An arginine sits on a helix of the target, a stress responsive alpha/beta barrel protein from Actinomycetes, with glutamates beside it and a patch of alanine, leucine and glycine just beyond. This mixed surface is the site for a 114-residue nanobody (VHH).

Target sequence: MVTHTLVFAFPADMTDEDRAEFFREGSALVLGTGFAETYRHWPHVPLTDAVGQVLAPVFTPSAMAQVECRDFAAMRRLFAHPSLAAFVGRWQSRFPYQAVSVNTGPAQPE

Starting binder: QVQLVESGGGLVQVGGSLRLSCVVSGSFDEIYLMGWYRQAPGKRREMVADILSRGQTYYAGSVKGRFTISRDNAKKTSYLQMNNVKPEDTGVYYCRLLSVDDYWGQGTQVTVSS

Computed backbone of the complex, before any changes:
């Protein structure tokens, strides 16, 4: 299993209902391609109540998602699927969100 | 050429029931999601119910327990069963098909009268 992890920064005018819609459509698409085994997402839970606990933020996170694929070949086919580009285009037009991502294989002990 | 045609809208009394249908025609790729949305005057179009290709369903909190989405793959049709309707259910109801492209019907009016 290999994992694609996304951390999102949603704009302030993207409501909880809009975010739920985003993840519902994203889940339907990602799982519907047949190239992903799982799709999970979580809202960010802020644990800091003071600026001093946020050392040097690059962006303010809103949520995380994780997609598991059987292997990196399946992951490449997923992200080359035209439905992903269409999904991103529609949602970026409505809400210009930011995201960072990382692709990982099995965990490295060292 | 994908076309979505809604039917079954109209006038219904508070507490009553109504069943909306959406027939899909034309050539399209994979269906990821079929859904029903609604729009009251001066408001945003909002999700009412979705059914995913794997059978999972989602409902707006305001309709959960009262409305049921279903689909008939042989007829290329989705249904919205509306029970115990309330005045806030009044609006234009749109069918949606999310494939590679995002398709919408023309809408059918539902009016809940007291």
């Amino acid at each position: 299993m290999v994992t694609h992890t996304l951390v999102f920064a949603f704009p302030a005018d993207m409501t909880d209902e809009d975010r739920a819609e985003f993840f519902r459509e994203g889940s339907a698409l990602v799982l519907g391609t047949g190239f992903a085994e799982t799709y999970r997402h979580w809202p960010h839970v802020p644990l800091t109540d003071a600026v001093g606990q946020v050392l040097a933020p690059v962006f303010t996170p809103s949520a995380m998602a994780q997609v598991e694929c059987r292997d990196f070949a399946a992951m490449r086919r997923l992200f080359a699927h035209p439905s992903l580009a269409a999904f991103v285009g529609r949602w970026q037009s409505r809400f210009p969100y930011q995201a960072v991502s990382v692709n990982t294989g099995p965990a490295q002990p060292e | 050429q994908v076309q979505l045609v809604e039917s079954g809208g109209g006038l219904v009394q508070v507490g009553g029931s109504l069943r909306l249908s959406c027939v899909v025609s034309g050539s399209f790729d994979e269906i990821y999601l079929m859904g029903w949305y609604r729009q009251a005057p001066g408001k945003r179009r909002e999700m009412v119910a979705d059914i995913l290709s794997r059978g999972q369903t989602y409902y707006a909190g305001s309709v959960k327990g009262r409305f049921t989405i279903s689909r008939d793959n042989a007829k290329k049709t989705s249904y919205l069963q509306m029970n115990n309707v309330k005045p806030e259910d009044t609006g234009v109801y749109y069918c949606r098909l999310l494939s590679v492209d995002d398709y919408w019907g023309q809408g059918t009016q539902v009016t809940v009268s007291s």

Every structure and every effect on binding here is a computational prediction, not a measurement. Residues are numbered sequentially along each chain, without an antibody scheme. Each candidate is built on and compared with the parent sequence, the best design so far.

In the starting model, the target's Arg24 forms a salt bridge with binder Asp50 and lies against binder Met47 and Tyr58. The binder's Tyr32 and Leu33 in CDR1, and Leu52 and Arg54 in CDR2, cover the patch formed by target Ala28, Leu29, Leu31 and Gly32. From CDR3, Arg96 pairs with target Glu25 and Asp102 with target Arg90.

Modeling suggests that, upon R96Y, the binder loses affinity for the target. Binder Arg96 sits near the like charge of target Arg90, but it also forms the salt bridge to Glu25. With tyrosine there, the binder cannot be placed reliably on the target. The bridge probably matters more than any repulsion, and the parent sequence keeps its arginine.

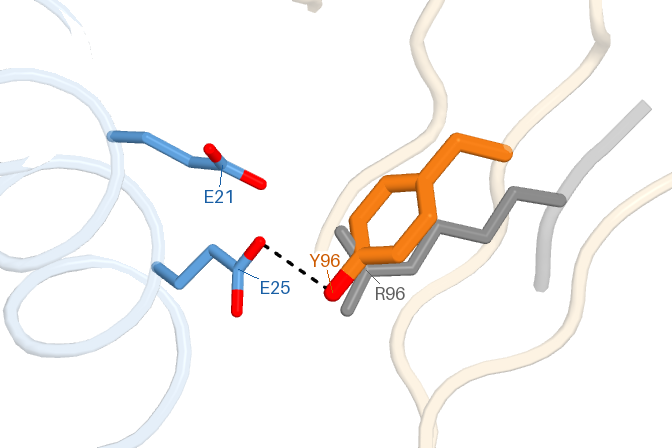
R96Y beside target Glu21 and Glu25, with the old side chain in gray, the new one in orange and target residues in blue. Each close-up shows one of several predicted models, with close polar atoms joined by dashes; the text follows the consensus of the predictions, so the two can differ.

With L52D, affinity for the target is expected to increase greatly. The CDR2 aspartate rests against target Ala28 just as the leucine does, so that contact does not explain the gain. Elsewhere, binder Leu33 now reaches target Glu25, and binder Val100 gains a backbone hydrogen bond to target Arg90, suggesting that the binder settles differently. L52D enters the parent sequence.

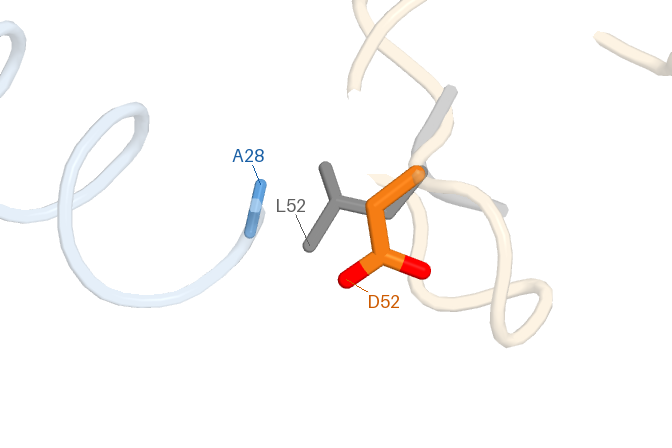
L52D next to target Ala28.

Against this target, Y32F/L33T is predicted to be strongly unfavorable. In the parent sequence, binder Tyr32 now only grazes target Leu29, while Leu33 lies against target Glu25 and Ala28. The candidate has no dependable binding mode and is dropped. A shorter, more polar threonine may cover the helix poorly, though this pair alone cannot show which substitution is responsible.

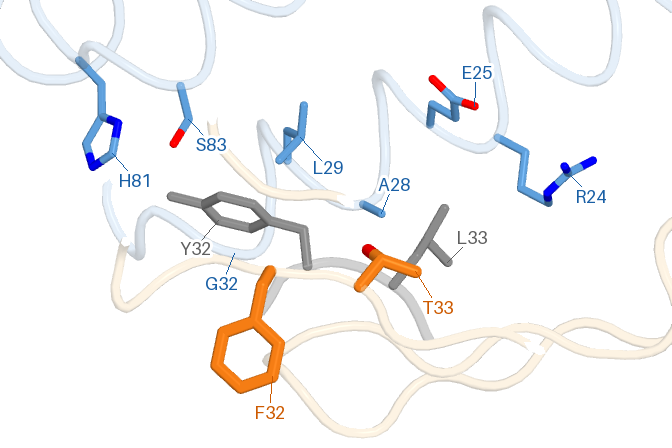
Y32F/L33T among target Arg24, Glu25, Ala28, Leu29 and Ser83.

Carrying R96L/V100T, the nanobody is predicted to be a much weaker binder than the parent sequence, which stands. Leucine cannot replace the salt bridge from binder Arg96 to target Glu25, and the modeled complex becomes uncertain. Binder Val100 bonds to target Arg90 through backbone, which threonine could in principle preserve. The lost charge is therefore the likelier cause, in line with R96Y.

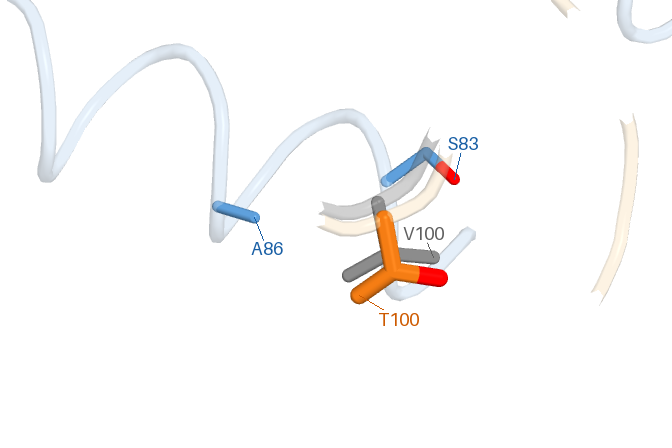
V100T near target Ser83 and Ala86, with the candidate overlaid on the parent's pose.

Upon L33Q, modeling suggests, the binder loses affinity. Leucine fits against target Glu25 and Ala28, whereas glutamine only skims them and Arg24. Hydrogen bonds appear from binder Tyr32 to target His81 and from binder Tyr37 to target Glu21, but binder Met47 and Val100 lose their contacts with target Arg24 and Arg90, respectively. The new polar bonds apparently do not repay these losses, so leucine stays.

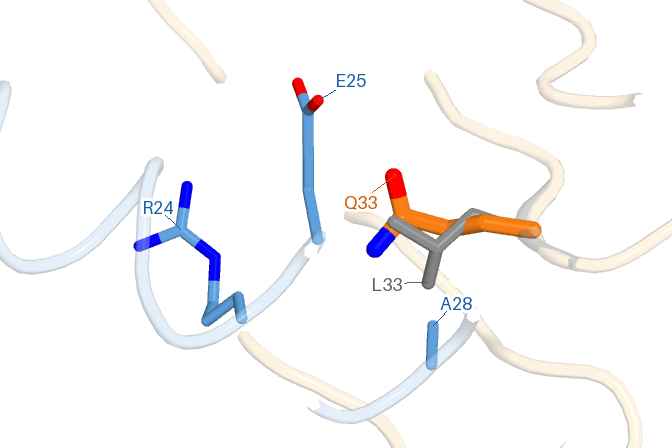
L33Q facing target Arg24, Glu25 and Ala28.

With Y32F alone, affinity is expected to stay put. Without the hydroxyl, the ring goes from brushing target Leu29 to lying against Ala28, Leu29, Gly32, Thr33 and Ser83 of the target. A broader footprint need not mean a better design, and the substitution is not kept. The result also points to L33T, alone or in combination, as the trouble in Y32F/L33T.

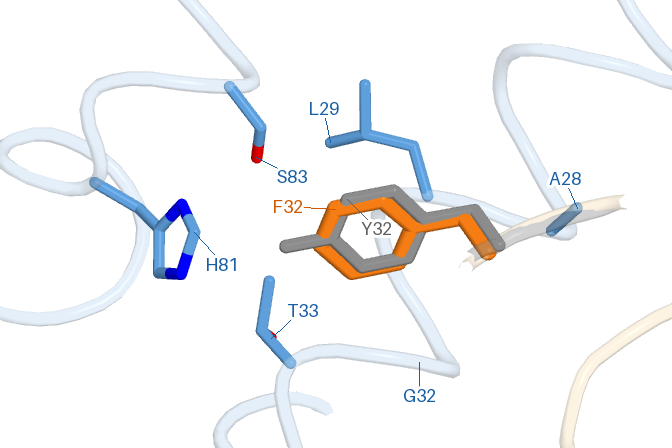
Y32F with target Ala28, Leu29, Gly32, Thr33, His81 and Ser83.

For L33I, the prediction is no appreciable effect on binding. Isoleucine preserves the packing against target Glu25 and Ala28 and extends it to Leu29, while binder Arg44 and Arg96 come near the like charges of target Arg94 and Arg90. An aliphatic side chain of the same size seems to do the same job. The parent sequence is unchanged.

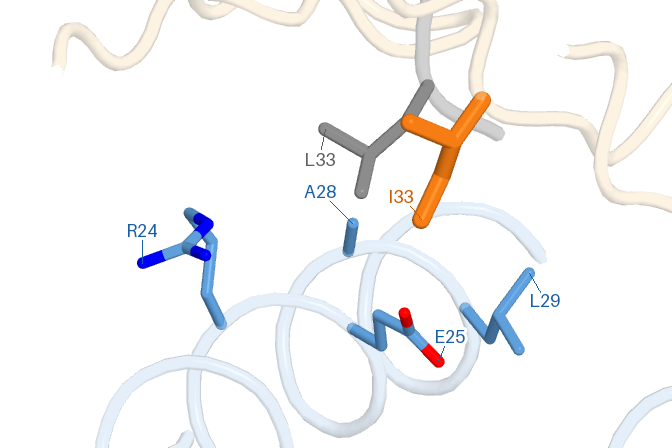
L33I against target Arg24, Glu25, Ala28 and Leu29.

Carrying Y32L/R54F, the candidate is predicted to bind far more weakly than the parent sequence. It replaces binder Tyr32, in light contact with target Leu29, and binder Arg54, which lies along target Leu31. Hydrophobic replacements might seem a natural match for those leucines, yet no trustworthy pose emerges. The contacts do not reveal which substitution does the harm, and neither is kept.

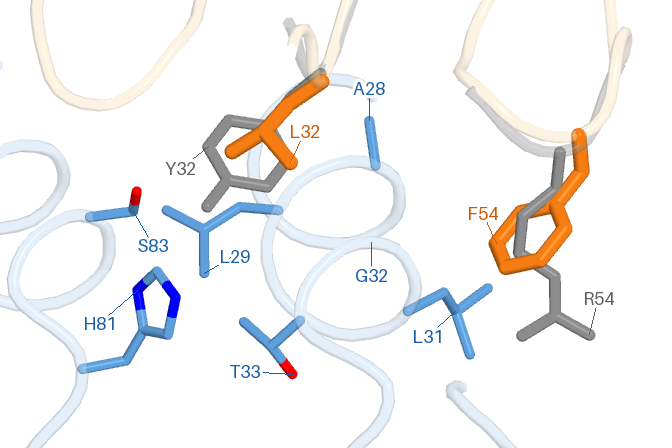
Y32L/R54F around target Ala28, Leu29, Leu31 and Gly32.

Modeling suggests that, upon L33I/R96N, the binder loses much of its affinity. Its position on the target becomes uncertain, leaving no new contacts to interpret. Since L33I alone is tolerated, suspicion falls on R96N: asparagine is short and neutral, and cannot form the salt bridge to target Glu25. The pair is set aside.

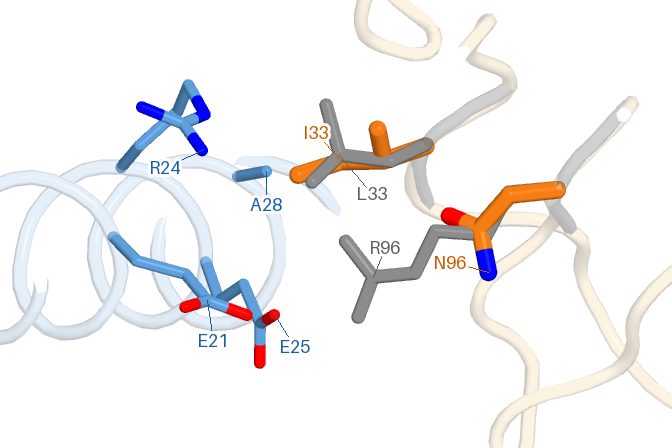
L33I/R96N overlaid on the parent's pose, with target Glu21, Arg24, Glu25 and Ala28.

With L33Y/R54V, affinity is expected to decrease sharply. The model finds no convincing arrangement for this candidate, and the parent sequence remains. Tyrosine may be too bulky where binder Leu33 meets target Glu25 and Ala28, and valine may be too short to reach target Leu31 as binder Arg54 does. Either or both could account for the loss.

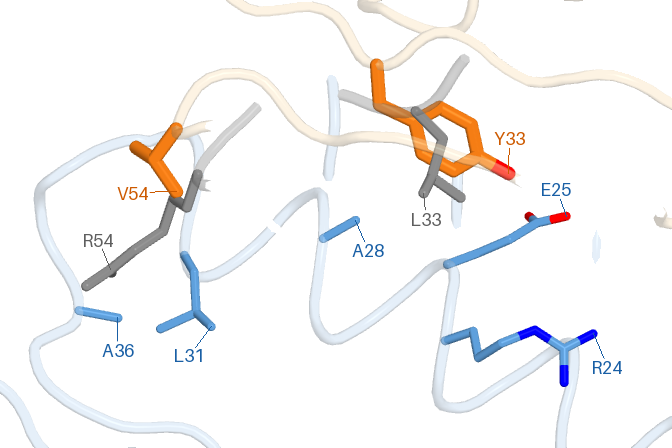
L33Y/R54V near target Arg24, Glu25, Ala28 and Leu31.

The computed effect of R54Q/Y58F on binding is strongly unfavorable. Phenylalanine still lies against target Arg24 as binder Tyr58 does, but glutamine makes only glancing contact with target Leu31. That thinner packing is a plausible cause, although the lost charge or the missing tyrosine hydroxyl could contribute. Neither substitution goes forward.

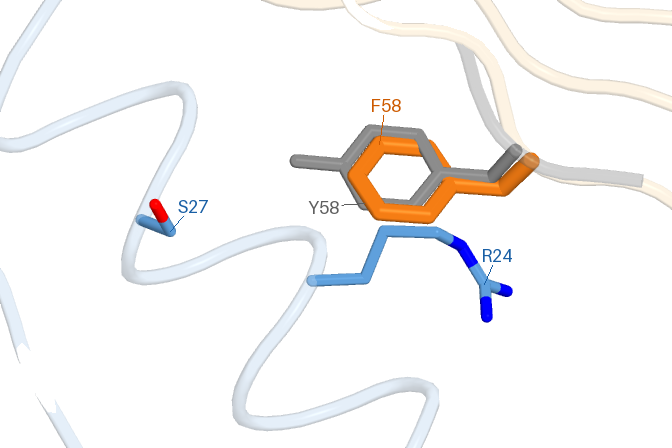
Y58F beside target Arg24 and Ser27.

Carrying Y58R, the nanobody is predicted to be a stronger binder than the parent sequence. The new CDR2 arginine lies against target Arg24, as the tyrosine does, despite bringing like charges together. These contacts alone do not explain the gain. Arginines can stack their flat guanidinium groups, however, and nearby acids such as target Glu21 may offset the repulsion. Y58R joins L52D in the parent sequence.

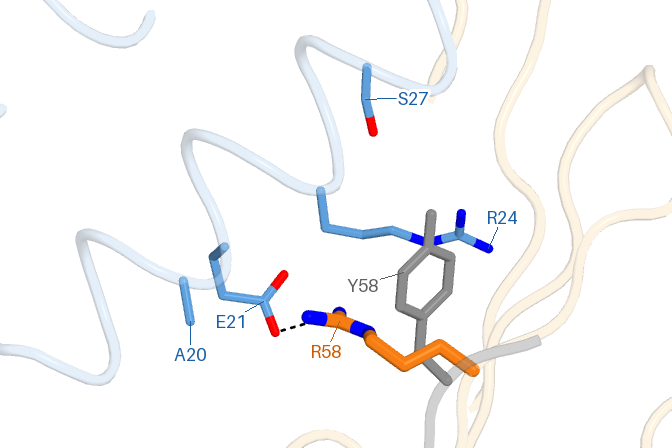
Y58R with target Ala20, Glu21, Arg24 and Ser27.

Modeling suggests that, upon I51L, the binder retains its affinity. Either side chain makes only marginal contact with target Arg24. In CDR1, binder Ile31 leaves target Leu29, Gly32 and Thr33, while binder Tyr32 settles against Leu29 and Gly32 and hydrogen bonds to target Ser83. The exchange appears to be an even one, and I51L is not adopted.

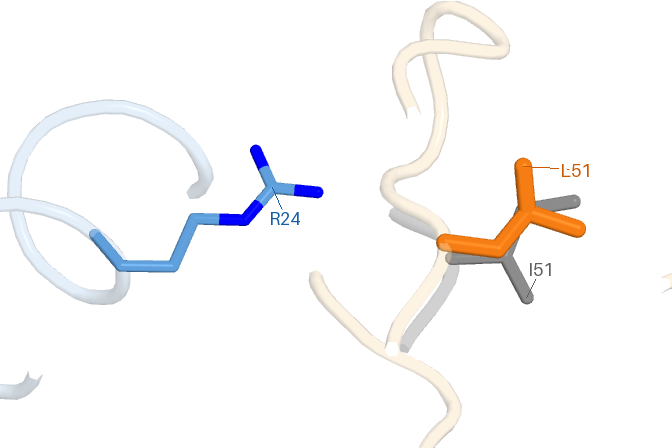
I51L near target Arg24.

With Y32R/I51V, affinity is expected to fall steeply. Binder Tyr32 and Ile51 have only slight contact with target Leu29 and Arg24, respectively, yet replacing them leaves no reliable complex. I51V is chemically mild, so a positive charge beside the nonpolar patch is the more plausible culprit, though it is not tested alone. The candidate is discarded.

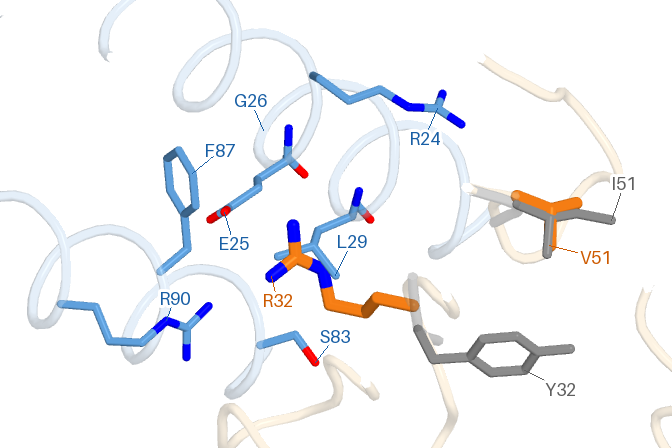
Y32R/I51V overlaid on the parent's pose, with target Arg24, Glu25, Leu29, Ser83, Phe87 and Arg90.

Against this target, Y32V/Q56E is predicted to be favorable. Valine nestles against target Ala28 and Leu29, where tyrosine only grazes the latter, and binder Ile31 withdraws from target Leu29, Gly32 and Thr33. Binder position 56 keeps its backbone hydrogen bond to target Arg24, and binder Asp52 now packs against that arginine. Closer CDR1 packing and added negative charge near Arg24 could each help. Both substitutions enter the parent sequence.

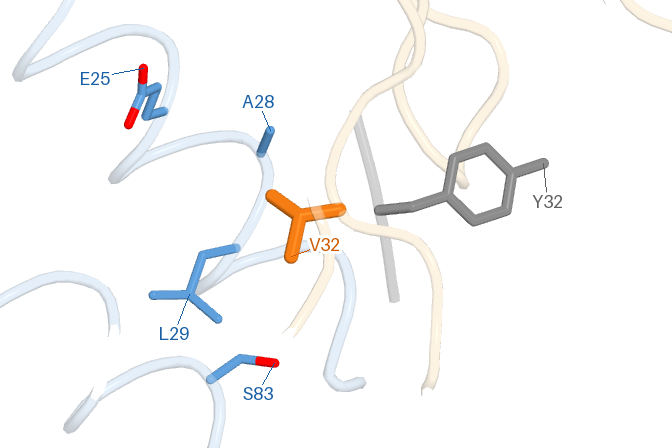
Y32V facing target Glu25, Ala28, Leu29 and Ser83.

Carrying V32H, the candidate is predicted to be a weaker binder than the parent sequence. Histidine gives up valine's fit against target Ala28 and Leu29 and only brushes the leucine, while binder Ile31 returns to target Leu29, Gly32 and Thr33. This resembles the arrangement with tyrosine and suggests that a polar ring suits the spot less well than a compact side chain. Valine stays.

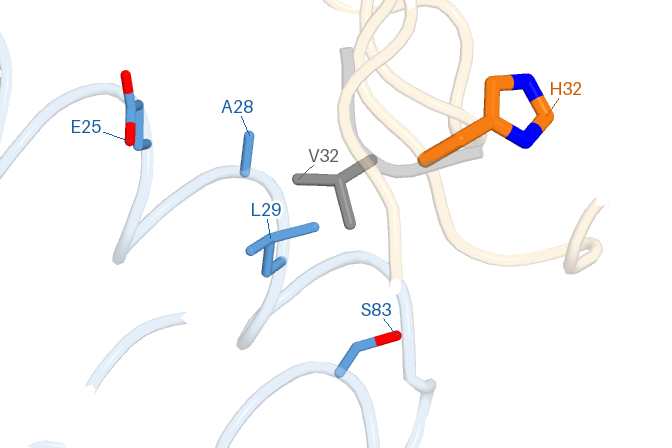
V32H beside target Glu25, Ala28, Leu29 and Ser83.

Upon V32T, modeling suggests, the binder keeps about the same affinity. Threonine has nearly the shape of valine, with a hydroxyl in place of a methyl group, and it sits against the same target residues, Ala28 and Leu29. Some polarity seems acceptable when the small, branched shape is preserved. The parent sequence retains valine.

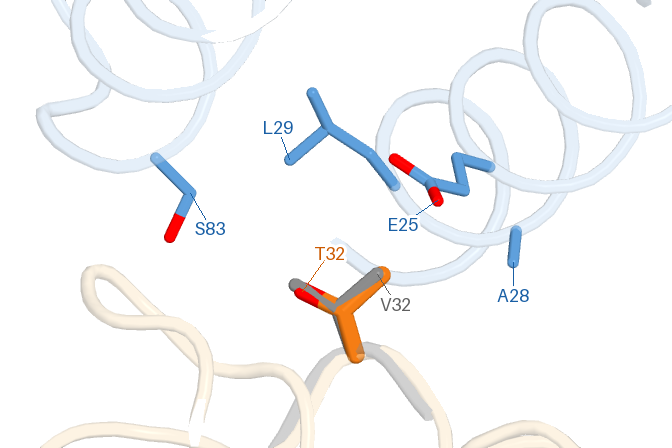
V32T with target Glu25, Ala28, Leu29 and Ser83.

With S53D, affinity is expected to decrease greatly. Binder Ser53 in CDR2 just reaches target Gly32, and aspartate makes no consistent contact with the target. Losing so light a touch hardly explains so large an effect. A charge with no partner may be costly here, or it may disturb the loop. Serine is kept.

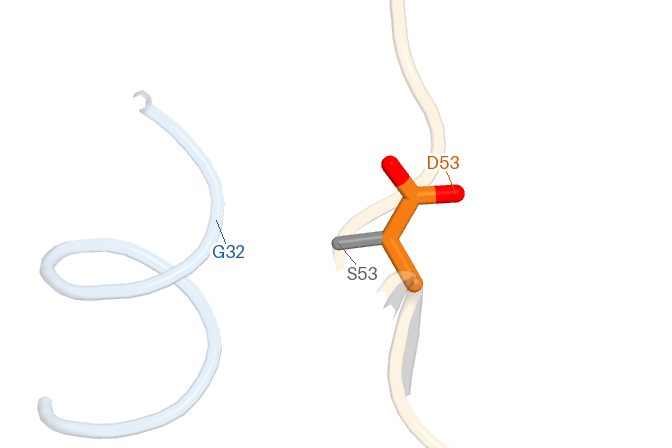
S53D near target Gly32.

The best design overall carries Y32V/L52D/Q56E/Y58R. It is predicted to bind far better than the starting nanobody, and its interface is modeled with confidence.

Final binder: QVQLVESGGGLVQVGGSLRLSCVVSGSFDEIVLMGWYRQAPGKRREMVADIDSRGETRYAGSVKGRFTISRDNAKKTSYLQMNNVKPEDTGVYYCRLLSVDDYWGQGTQVTVSS

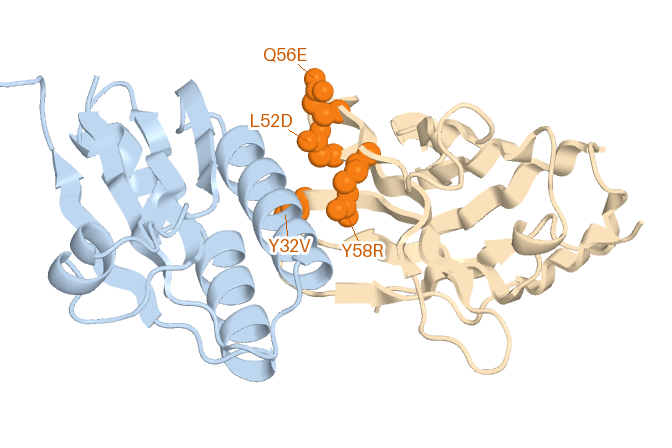
The whole final complex, with the target in pale blue, the binder in pale orange and the side chains of Y32V/L52D/Q56E/Y58R as orange spheres.

The predictions favor a binder that surrounds target Arg24 with CDR2 and supplies partners for the glutamates beside it. In the final model, binder Asp50 and Asp52 form salt bridges with Arg24, Glu56 holds it through a backbone hydrogen bond, and Arg58 lies against it while pairing with target Glu21. Aspartate at 52 and arginine at 58 each improve predicted binding as single substitutions, whereas glutamate at 56 is tested only alongside Y32V. In CDR3, the predictions favor keeping Arg96 opposite target Glu25, supported by binder Leu98 against the same glutamate and the Val100 backbone bond to target Arg90.

Over target Ala28 and Leu29, the models prefer modest side chains that fit closely: valine or threonine at binder position 32, and leucine or isoleucine at 33. Binder Arg54 is best left against target Leu31, although all the evidence comes from paired substitutions. The changes to avoid in the binder are removing Arg96, putting polar or bulky residues at 33, placing histidine or probably arginine at 32, and introducing aspartate at 53. Negative charge appears to help where it can reach the target's Arg24, and only one position along the loop separates a large predicted gain from a large predicted loss.